Client: The target is Protein SEC13 homolog, with this sequence: CIAVTNTLSHDAQMDYYGTRLATCSSDRSVKIFDVKNGGQILVADLRGHEGPVWQVGWAHPMYGNMVASCSYDRKVIIWKEENGTWDKMYEYTGHDSSGTEVGHSAP

The starting binder is: ESMRAMFERIKAEAGGNSREMMAGMMKYLAVQFARAQQIEDPEERRRFMQEAEDVAREMEREFDRMAAAEQ

This is the structural model for those sequences.
């Protein structure tokens, strides 16, 4: 049972080895925890989304330690851990309703 | 599996559920990015990702249709 630090979490996914937990939240964060001995230690707080983050997912470990996240802002971000740090490696930004509207008007 | 085949599978597995469609699109992008990193030729890699993004925009349109139907 995961009693996490944020009551607004929308998704929580264990990695393939059962040693890391990725969460996402209405506070626009993706958080990575080390899971050990019945506890969770926050090891990364990934910021880049401009709206609630609805889902996260781990990539297959053959590609390294990668996490994908998606949010209300139509953004999908791919994060990768290298040498103990997490970096945004790729960002997809969706613009469906208007070709000239770059910013967002939150509905 | 080709990008089109993945799209069709993801759409089918979502079953009209917009949340599942977005989850599928997210994983699709992660897979295509990972595959792109294994392409040696930088020009081919860039072209591969641009194609992946074109399909992702179609997935996003399907997500919008599903979300509208759910309101």
């Amino acid at each position: 049972c995961i009693a996490v630090t944020n009551t607004l979490s929308h998704d929580a996914q264990m990695d393939y080895y059962g040693t890391r937990l990725a969460t996402c939240s209405s506070d626009r964060s993706v958080k990575i925890f080390d899971v050990k001995n019945g506890g969770q230690i926050l090891v990364a707080d990934l910021r880049g989304h401009e709206g609630p983050v609805w889902q996260v997912g781990w990539a297959h470990p053959m590609y390294g330690n990668m996490v994908a996240s998606c949010s209300y802002d139509r953004k999908v971000i791919i994060w990768k851990e290298e040498n103990g740090t997490w970096d945004k490696m790729y960002e997809y930004t969706g613009h469906d309703s208007s070709g000239t509207e770059v910013g967002h008007s939150a509905p | 599996e080709s990008m089109r085949a993945m799209f069709e599978r993801i759409k089918a597995e979502a079953g009209g559920n917009s949340r599942e469609m977005m989850a599928g699109m997210m994983k699709y992008l992660a897979v295509q990015f990972a595959r792109a990193q294994q392409i040696e030729d930088p020009e081919e890699r860039r072209r591969f990702m641009q194609e992946a993004e074109d399909v992702a925009r179609e997935m996003e349109r399907e997500f919008d249709r599903m979300a509208a139907a759910e309101q």

Consultant: All the structures and binding outcomes we discuss are computed predictions, not measurements.

Client: The first design is R19->F + D64->N. What happens?

Consultant: Binder R19 hydrogen-bonds to the backbone of target W54 and touches Q55, while binder D64 forms a salt bridge with target R74 near the like-charged D96. Predicted affinity stays about level, so the parent sequence, our best so far, stands. F19 touches target Q55, and N64 hydrogen-bonds to target R74. Relief of charge repulsion may offset the lost bonds.

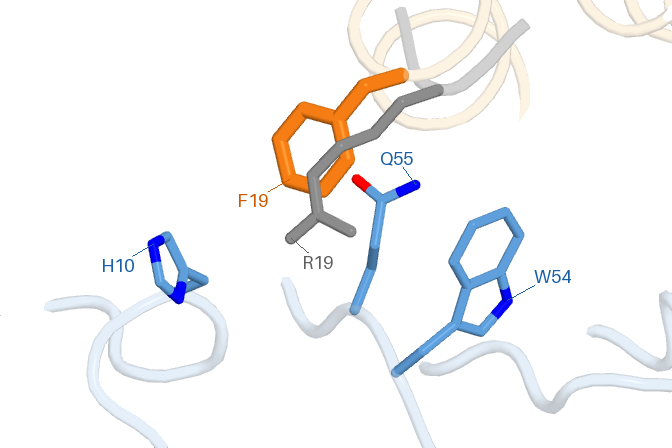
R19->F near target H10, W54 and Q55, with the old side chain gray, the new one orange and target residues blue. Throughout, dashed lines are the polar contacts of just the one model drawn; the text counts only contacts that most of the models share.

Client: What about A56->P?

Consultant: A56, in the binder's third helix, rests against target Y92. The design underperforms in silico. Proline keeps that contact, but binder E60 loses its hydrogen bond to Y92. Lacking a backbone NH, proline probably distorts the helix.

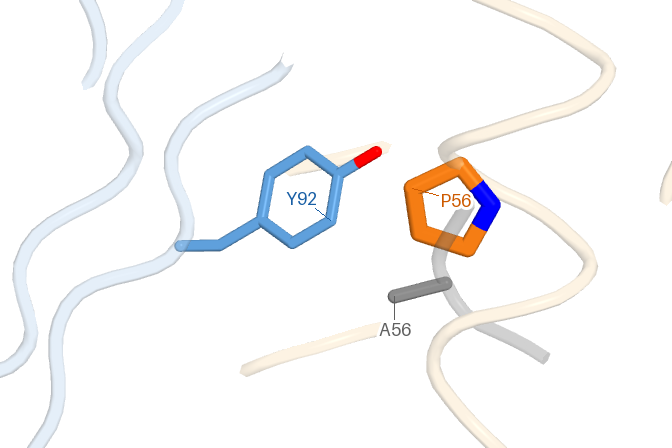
A56->P beside target Y92.

Client: And A30->L + Q37->E?

Consultant: Both sit in the binder's second helix, where A30 only grazes target M66, A68 and I78, and Q37 has no lasting partner. The modelled interface improves, and both swaps enter the parent sequence. L30 nestles against target A59, A68 and I78, while E37 forms a salt bridge with target K80. Filling a hydrophobic hollow and pairing charges could each help, but their shares cannot be separated.

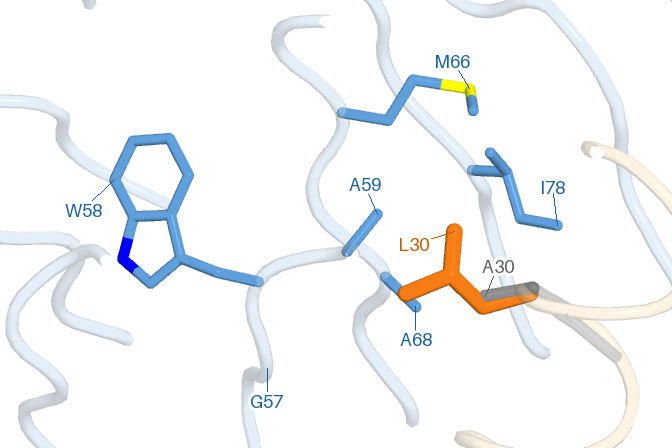
A30->L among target G57, W58, A59, M66, A68 and I78.

Client: How does F48->Y fare?

Consultant: F48, in the binder's third helix, makes no consistent contact with the target. Predicted affinity is essentially unchanged, and the swap is not kept. Tyrosine finds no steady target partner either, which probably explains why its hydroxyl matters little.

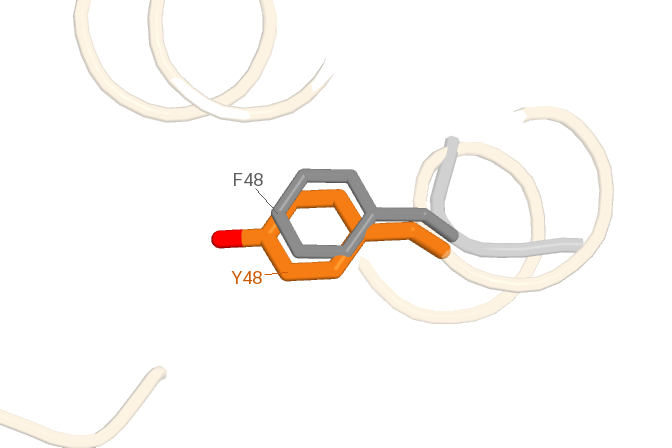
F48->Y, with no target residue close enough to be drawn.

Client: What does E53->I do?

Consultant: Binder E53, in the third helix, leans on target Y90 and hydrogen-bonds to it. The modelled interface deteriorates sharply. Isoleucine touches target Y92 instead, and binder M26 loses target V76. A bulky, branched side chain may fit poorly beside these tyrosines and shift the binder.

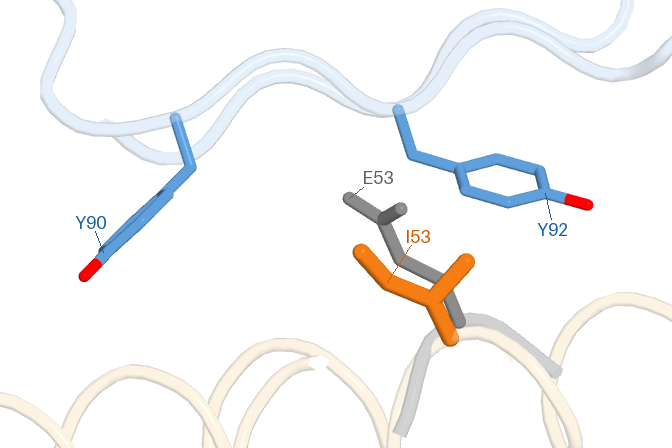
E53->I beside target Y90 and Y92.

Client: What comes of L29->S + A56->M?

Consultant: Binder L29, in the second helix, contacts target V76 and Y92, and binder A56 shares that tyrosine. Predicted affinity decreases. S29 only skims target V76 and I78, and although M56 reaches target Y92, binder M25 loses it. Extra bulk on one helix apparently fails to replace hydrophobic contact removed from the other.

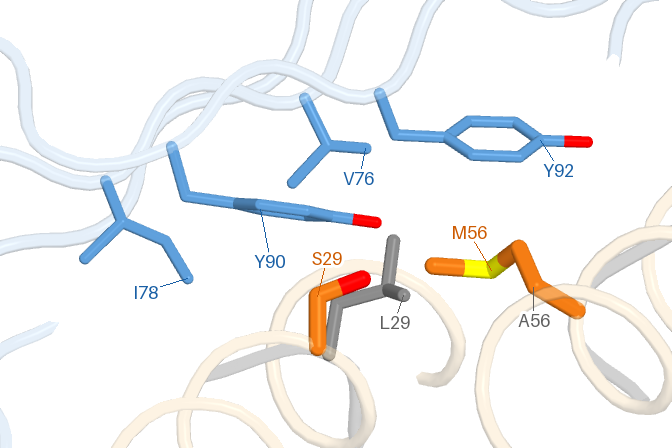
L29->S + A56->M with target V76, I78, Y90 and Y92.

Client: And L29->F + A56->N, at the same positions?

Consultant: Again the binder starts with leucine against target V76 and Y92, and alanine against Y92. This pair underperforms the parent sequence in silico. F29 adds target Y90 and N56 hydrogen-bonds to target Y92, but binder M25 and R57 no longer lie against Y92, and binder M26 loses target V76. The larger residues may win their contacts at their neighbors' expense.

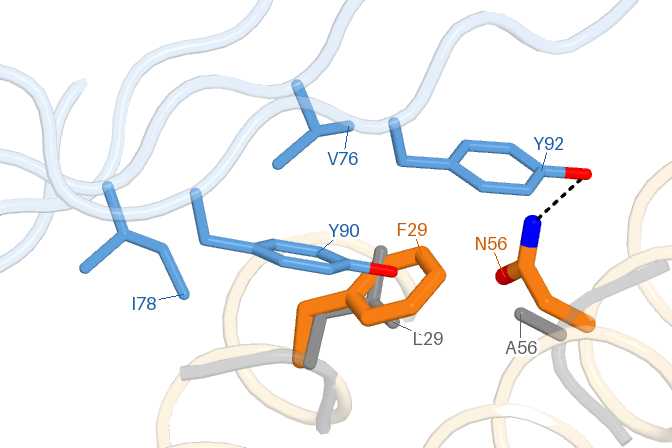
L29->F + A56->N with target V76, I78, Y90 and Y92.

Client: How about L29->W + R57->L?

Consultant: Binder L29 touches target V76 and Y92, while binder R57 lies along Y92 and hydrogen-bonds to it. Predicted affinity decreases steeply. W29 adds target Y90, L57 hardly reaches the target, and binder M25 and M26 lose target Y92 and V76, respectively. Crowding by tryptophan, the missing arginine bond, or both could be responsible.

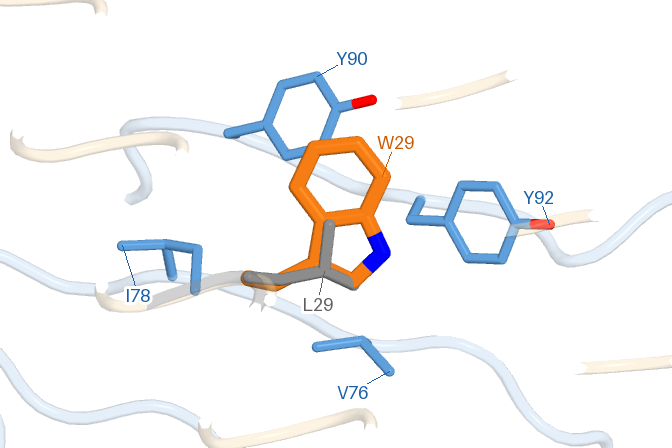
L29->W among target V76, I78, Y90 and Y92.

Client: What happens with A36->S + E53->A?

Consultant: Binder A36 has no regular target contact, and binder E53 has its hydrogen bond to target Y90. The design outperforms the parent sequence in silico and replaces it. S36 stays off the interface, A53 just brushes target Y90 and Y92, and binder E60 now rests against Y92. A small residue at 53 may let the helix settle better, though a contribution from serine cannot be excluded.

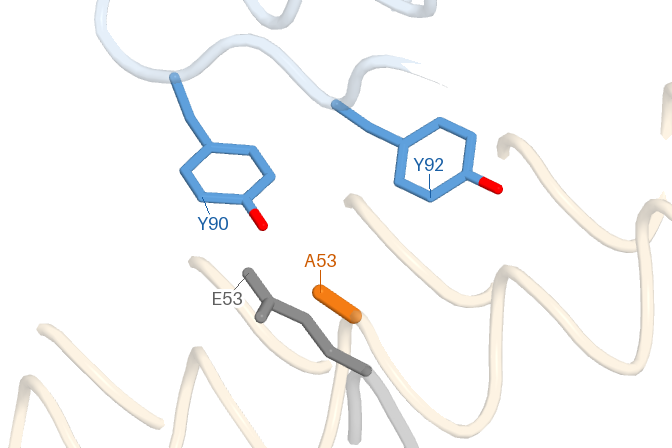
E53->A beside target Y90 and Y92.

Client: Then what about A53->F?

Consultant: Binder A53 has only faint contact with target Y90 and Y92. With phenylalanine, the modelled interface deteriorates greatly. The ring touches both tyrosines, but binder E60 stops resting against Y92. As with isoleucine, the likely problem is hydrophobic bulk in a tight space.

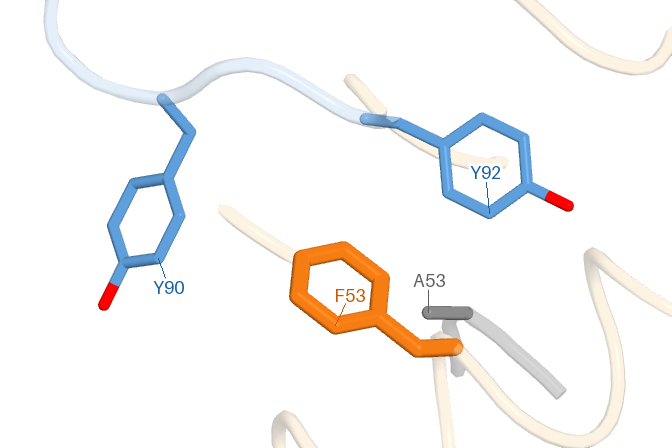
A53->F beside target Y90 and Y92.

Client: What is the prediction for M49->E?

Consultant: M49, in the binder's third helix, lies against target Y90. There is a large decrease in predicted affinity. Glutamate holds no steady target contact, and binder F33 loses target I78. A charged group probably prefers water to covering an aromatic ring as methionine does.

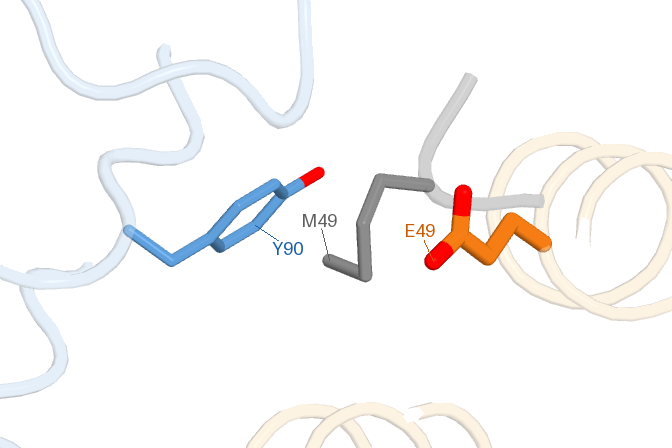
M49->E near target Y90.

Client: And A34->L + A53->P?

Consultant: Binder A34 touches target Y63, and binder A53 sits lightly by target Y90 and Y92. This design underperforms badly in silico. L34 adds target M66 and P53 meets target Y92, but binder L30 loses M66, and binder E37 loses its salt bridge to target K80. Proline may disturb the third helix, or leucine may crowd the second, and neither is tested alone.

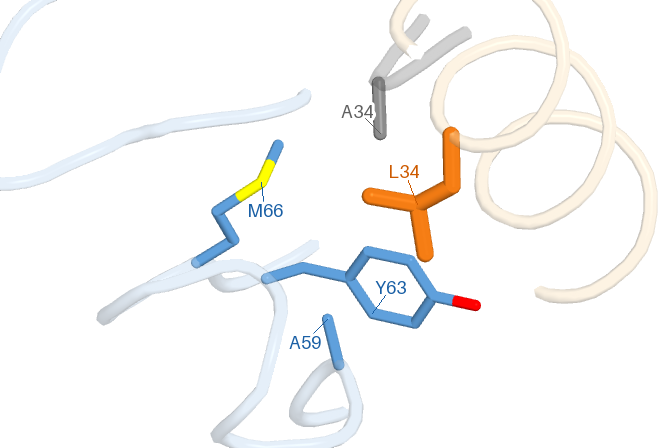
A34->L near target A59, Y63 and M66.

Client: How does F33->M compare?

Consultant: F33, in the binder's second helix, spans target M66, I78, M89 and Y90. The modelled interface deteriorates markedly. Methionine loses target M66 while keeping the others. This lone swap suggests that the patch needs the breadth and rigidity of an aromatic ring.

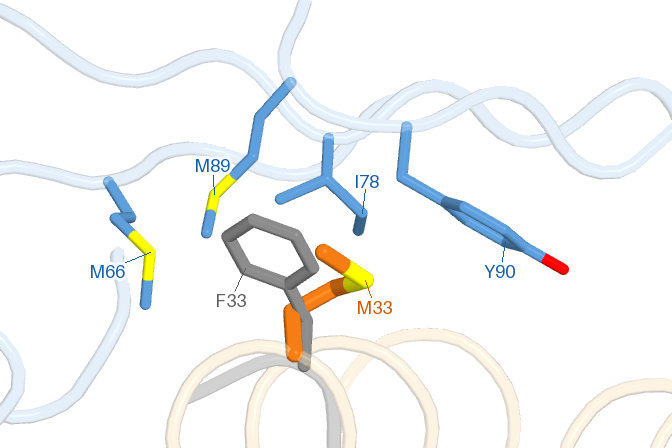
F33->M among target M66, I78, M89 and Y90.

Client: What about M22->L + F33->I?

Consultant: Binder M22 contacts target W54, Q55 and C70, and binder F33 covers the patch just described. Predicted affinity decreases by a wide margin. L22 keeps target C70 but trades W54 and Q55 for Y72, and binder R19 loses a backbone hydrogen bond to target Q55. I33 retains the ring's partners, though perhaps with a poorer fit. Either swap could account for the decline.

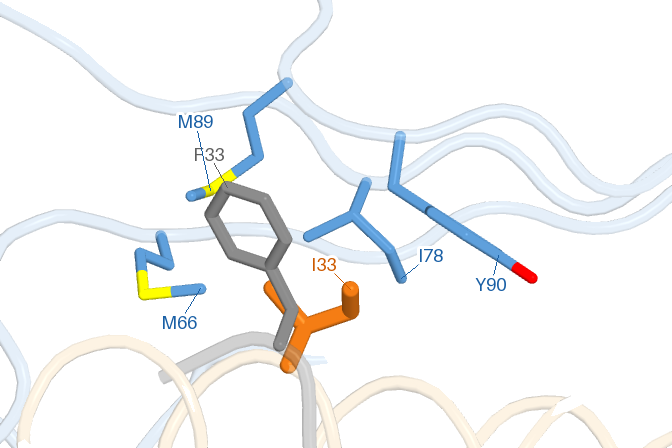
F33->I among target M66, I78, M89 and Y90.

Client: What does F63->H do?

Consultant: In the parent sequence, F63 in the binder's third helix leans on target W54. Predicted affinity increases, and the swap is carried forward. Histidine scarcely meets W54, binder M22 also loses that tryptophan, and binder R57 gains target H95. These contacts do not clearly explain the gain, though a smaller, more polar ring may suit the interface's edge.

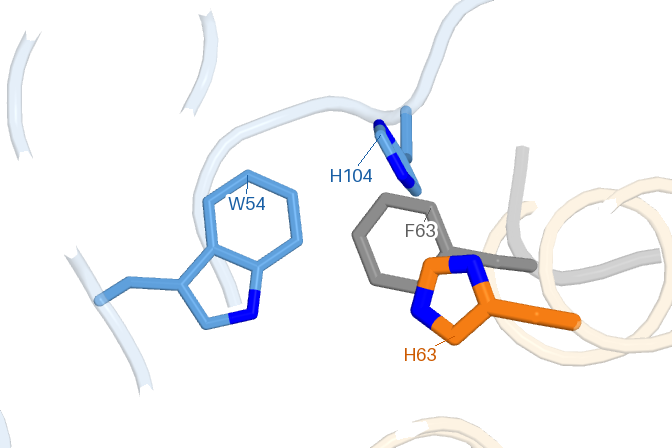
F63->H near target W54 and H104.

Client: And L29->F + A56->K?

Consultant: Binder L29 still lies against target V76 and Y92, with binder A56 also on Y92. The design underperforms severely in silico. The binder cannot be placed reliably on the target, so there are no new contacts to interpret. Crowding around Y92 would fit the earlier enlargements here, but that is an inference.

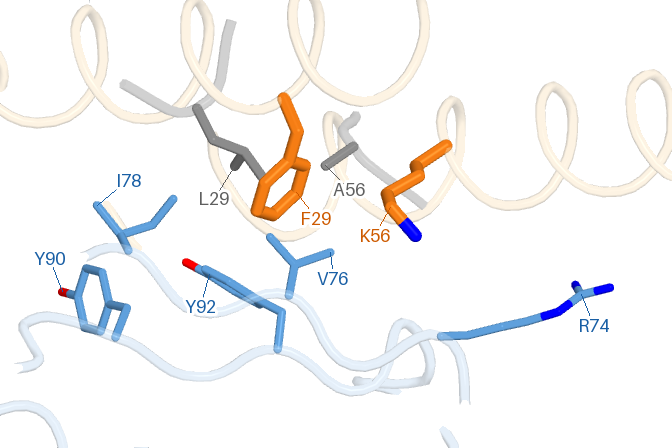
L29->F + A56->K with target R74, V76, I78, Y90 and Y92.

Client: How does R57->Y + E60->W fare?

Consultant: Binder R57 touches target Y92 and H95 and hydrogen-bonds to the backbone of T93. Binder E60 forms a salt bridge with target R74 and a hydrogen bond with Y92. Predicted affinity is about the same, so the parent sequence stays. Y57 makes a backbone hydrogen bond with target Y92 and touches H95 and S97, while W60 spreads over target R74, K75, V76, Y92 and G94. Broader coverage may simply balance the lost polar bonds.

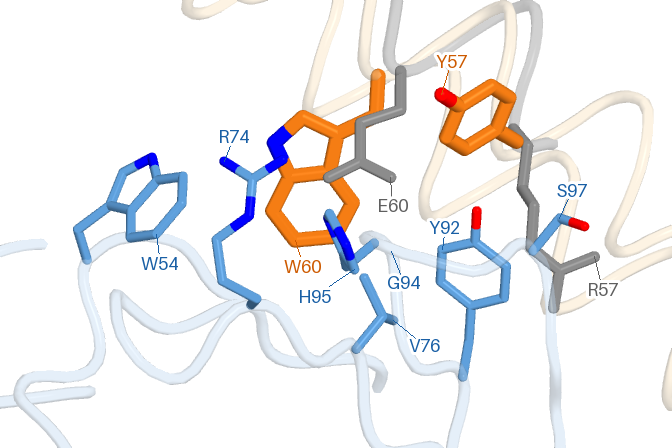
R57->Y + E60->W with target W54, R74, V76, Y92, G94, H95 and S97.

Client: Which design is best overall?

Consultant: The one carrying A30->L + A36->S + Q37->E + E53->A + F63->H. It far outperforms the starting binder in silico, and its interface is predicted with confidence. Its sequence is: ESMRAMFERIKAEAGGNSREMMAGMMKYLLVQFARSEQIEDPEERRRFMQEAADVAREMEREHDRMAAAEQ

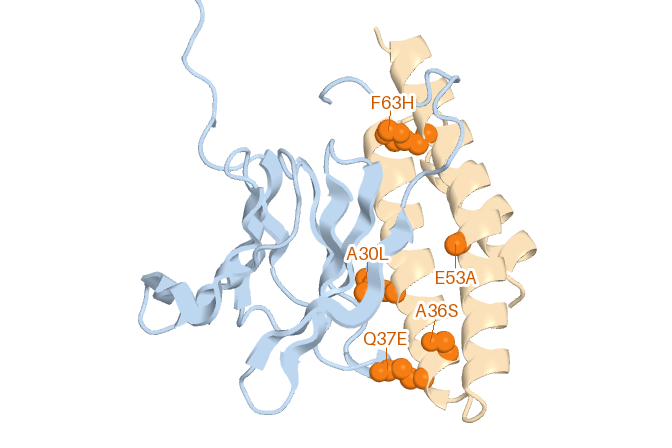
The whole final complex, with the target pale blue, the binder pale orange and side chains that differ from the start as orange spheres.

Client: So what does this target want from a binder?

Consultant: The predictions favor a closely fitted hydrophobic face on the binder's second helix. M22 and M26 cover the region around target Q55 and C70, L29 meets target V76 and Y92, and L30 fills the hollow by target A59, A68 and I78. An aromatic F33 spans target M66 to Y90, with hydrophobic M49 from the binder's third helix also covering Y90. Beside target Y90 and Y92, alanine is favored at binder positions 53 and 56.

Around that core, the favored design is polar: binder R19, E37 and E60 pair with target D11, K80 and R74, respectively, and histidine is preferred to phenylalanine at binder 63. Binder positions 19, 57 and 60 seem more tolerant, since designs with aromatics there come out about level.

The predictions argue against proline in the third helix, large hydrophobic residues at binder 53, a negative charge at 49 and removing the ring at 33. Every design replacing binder L29 also underperforms in silico, though always alongside another swap. Near the target's Y90 and Y92, preserving the neighbors' fit appears to matter more than adding contacts.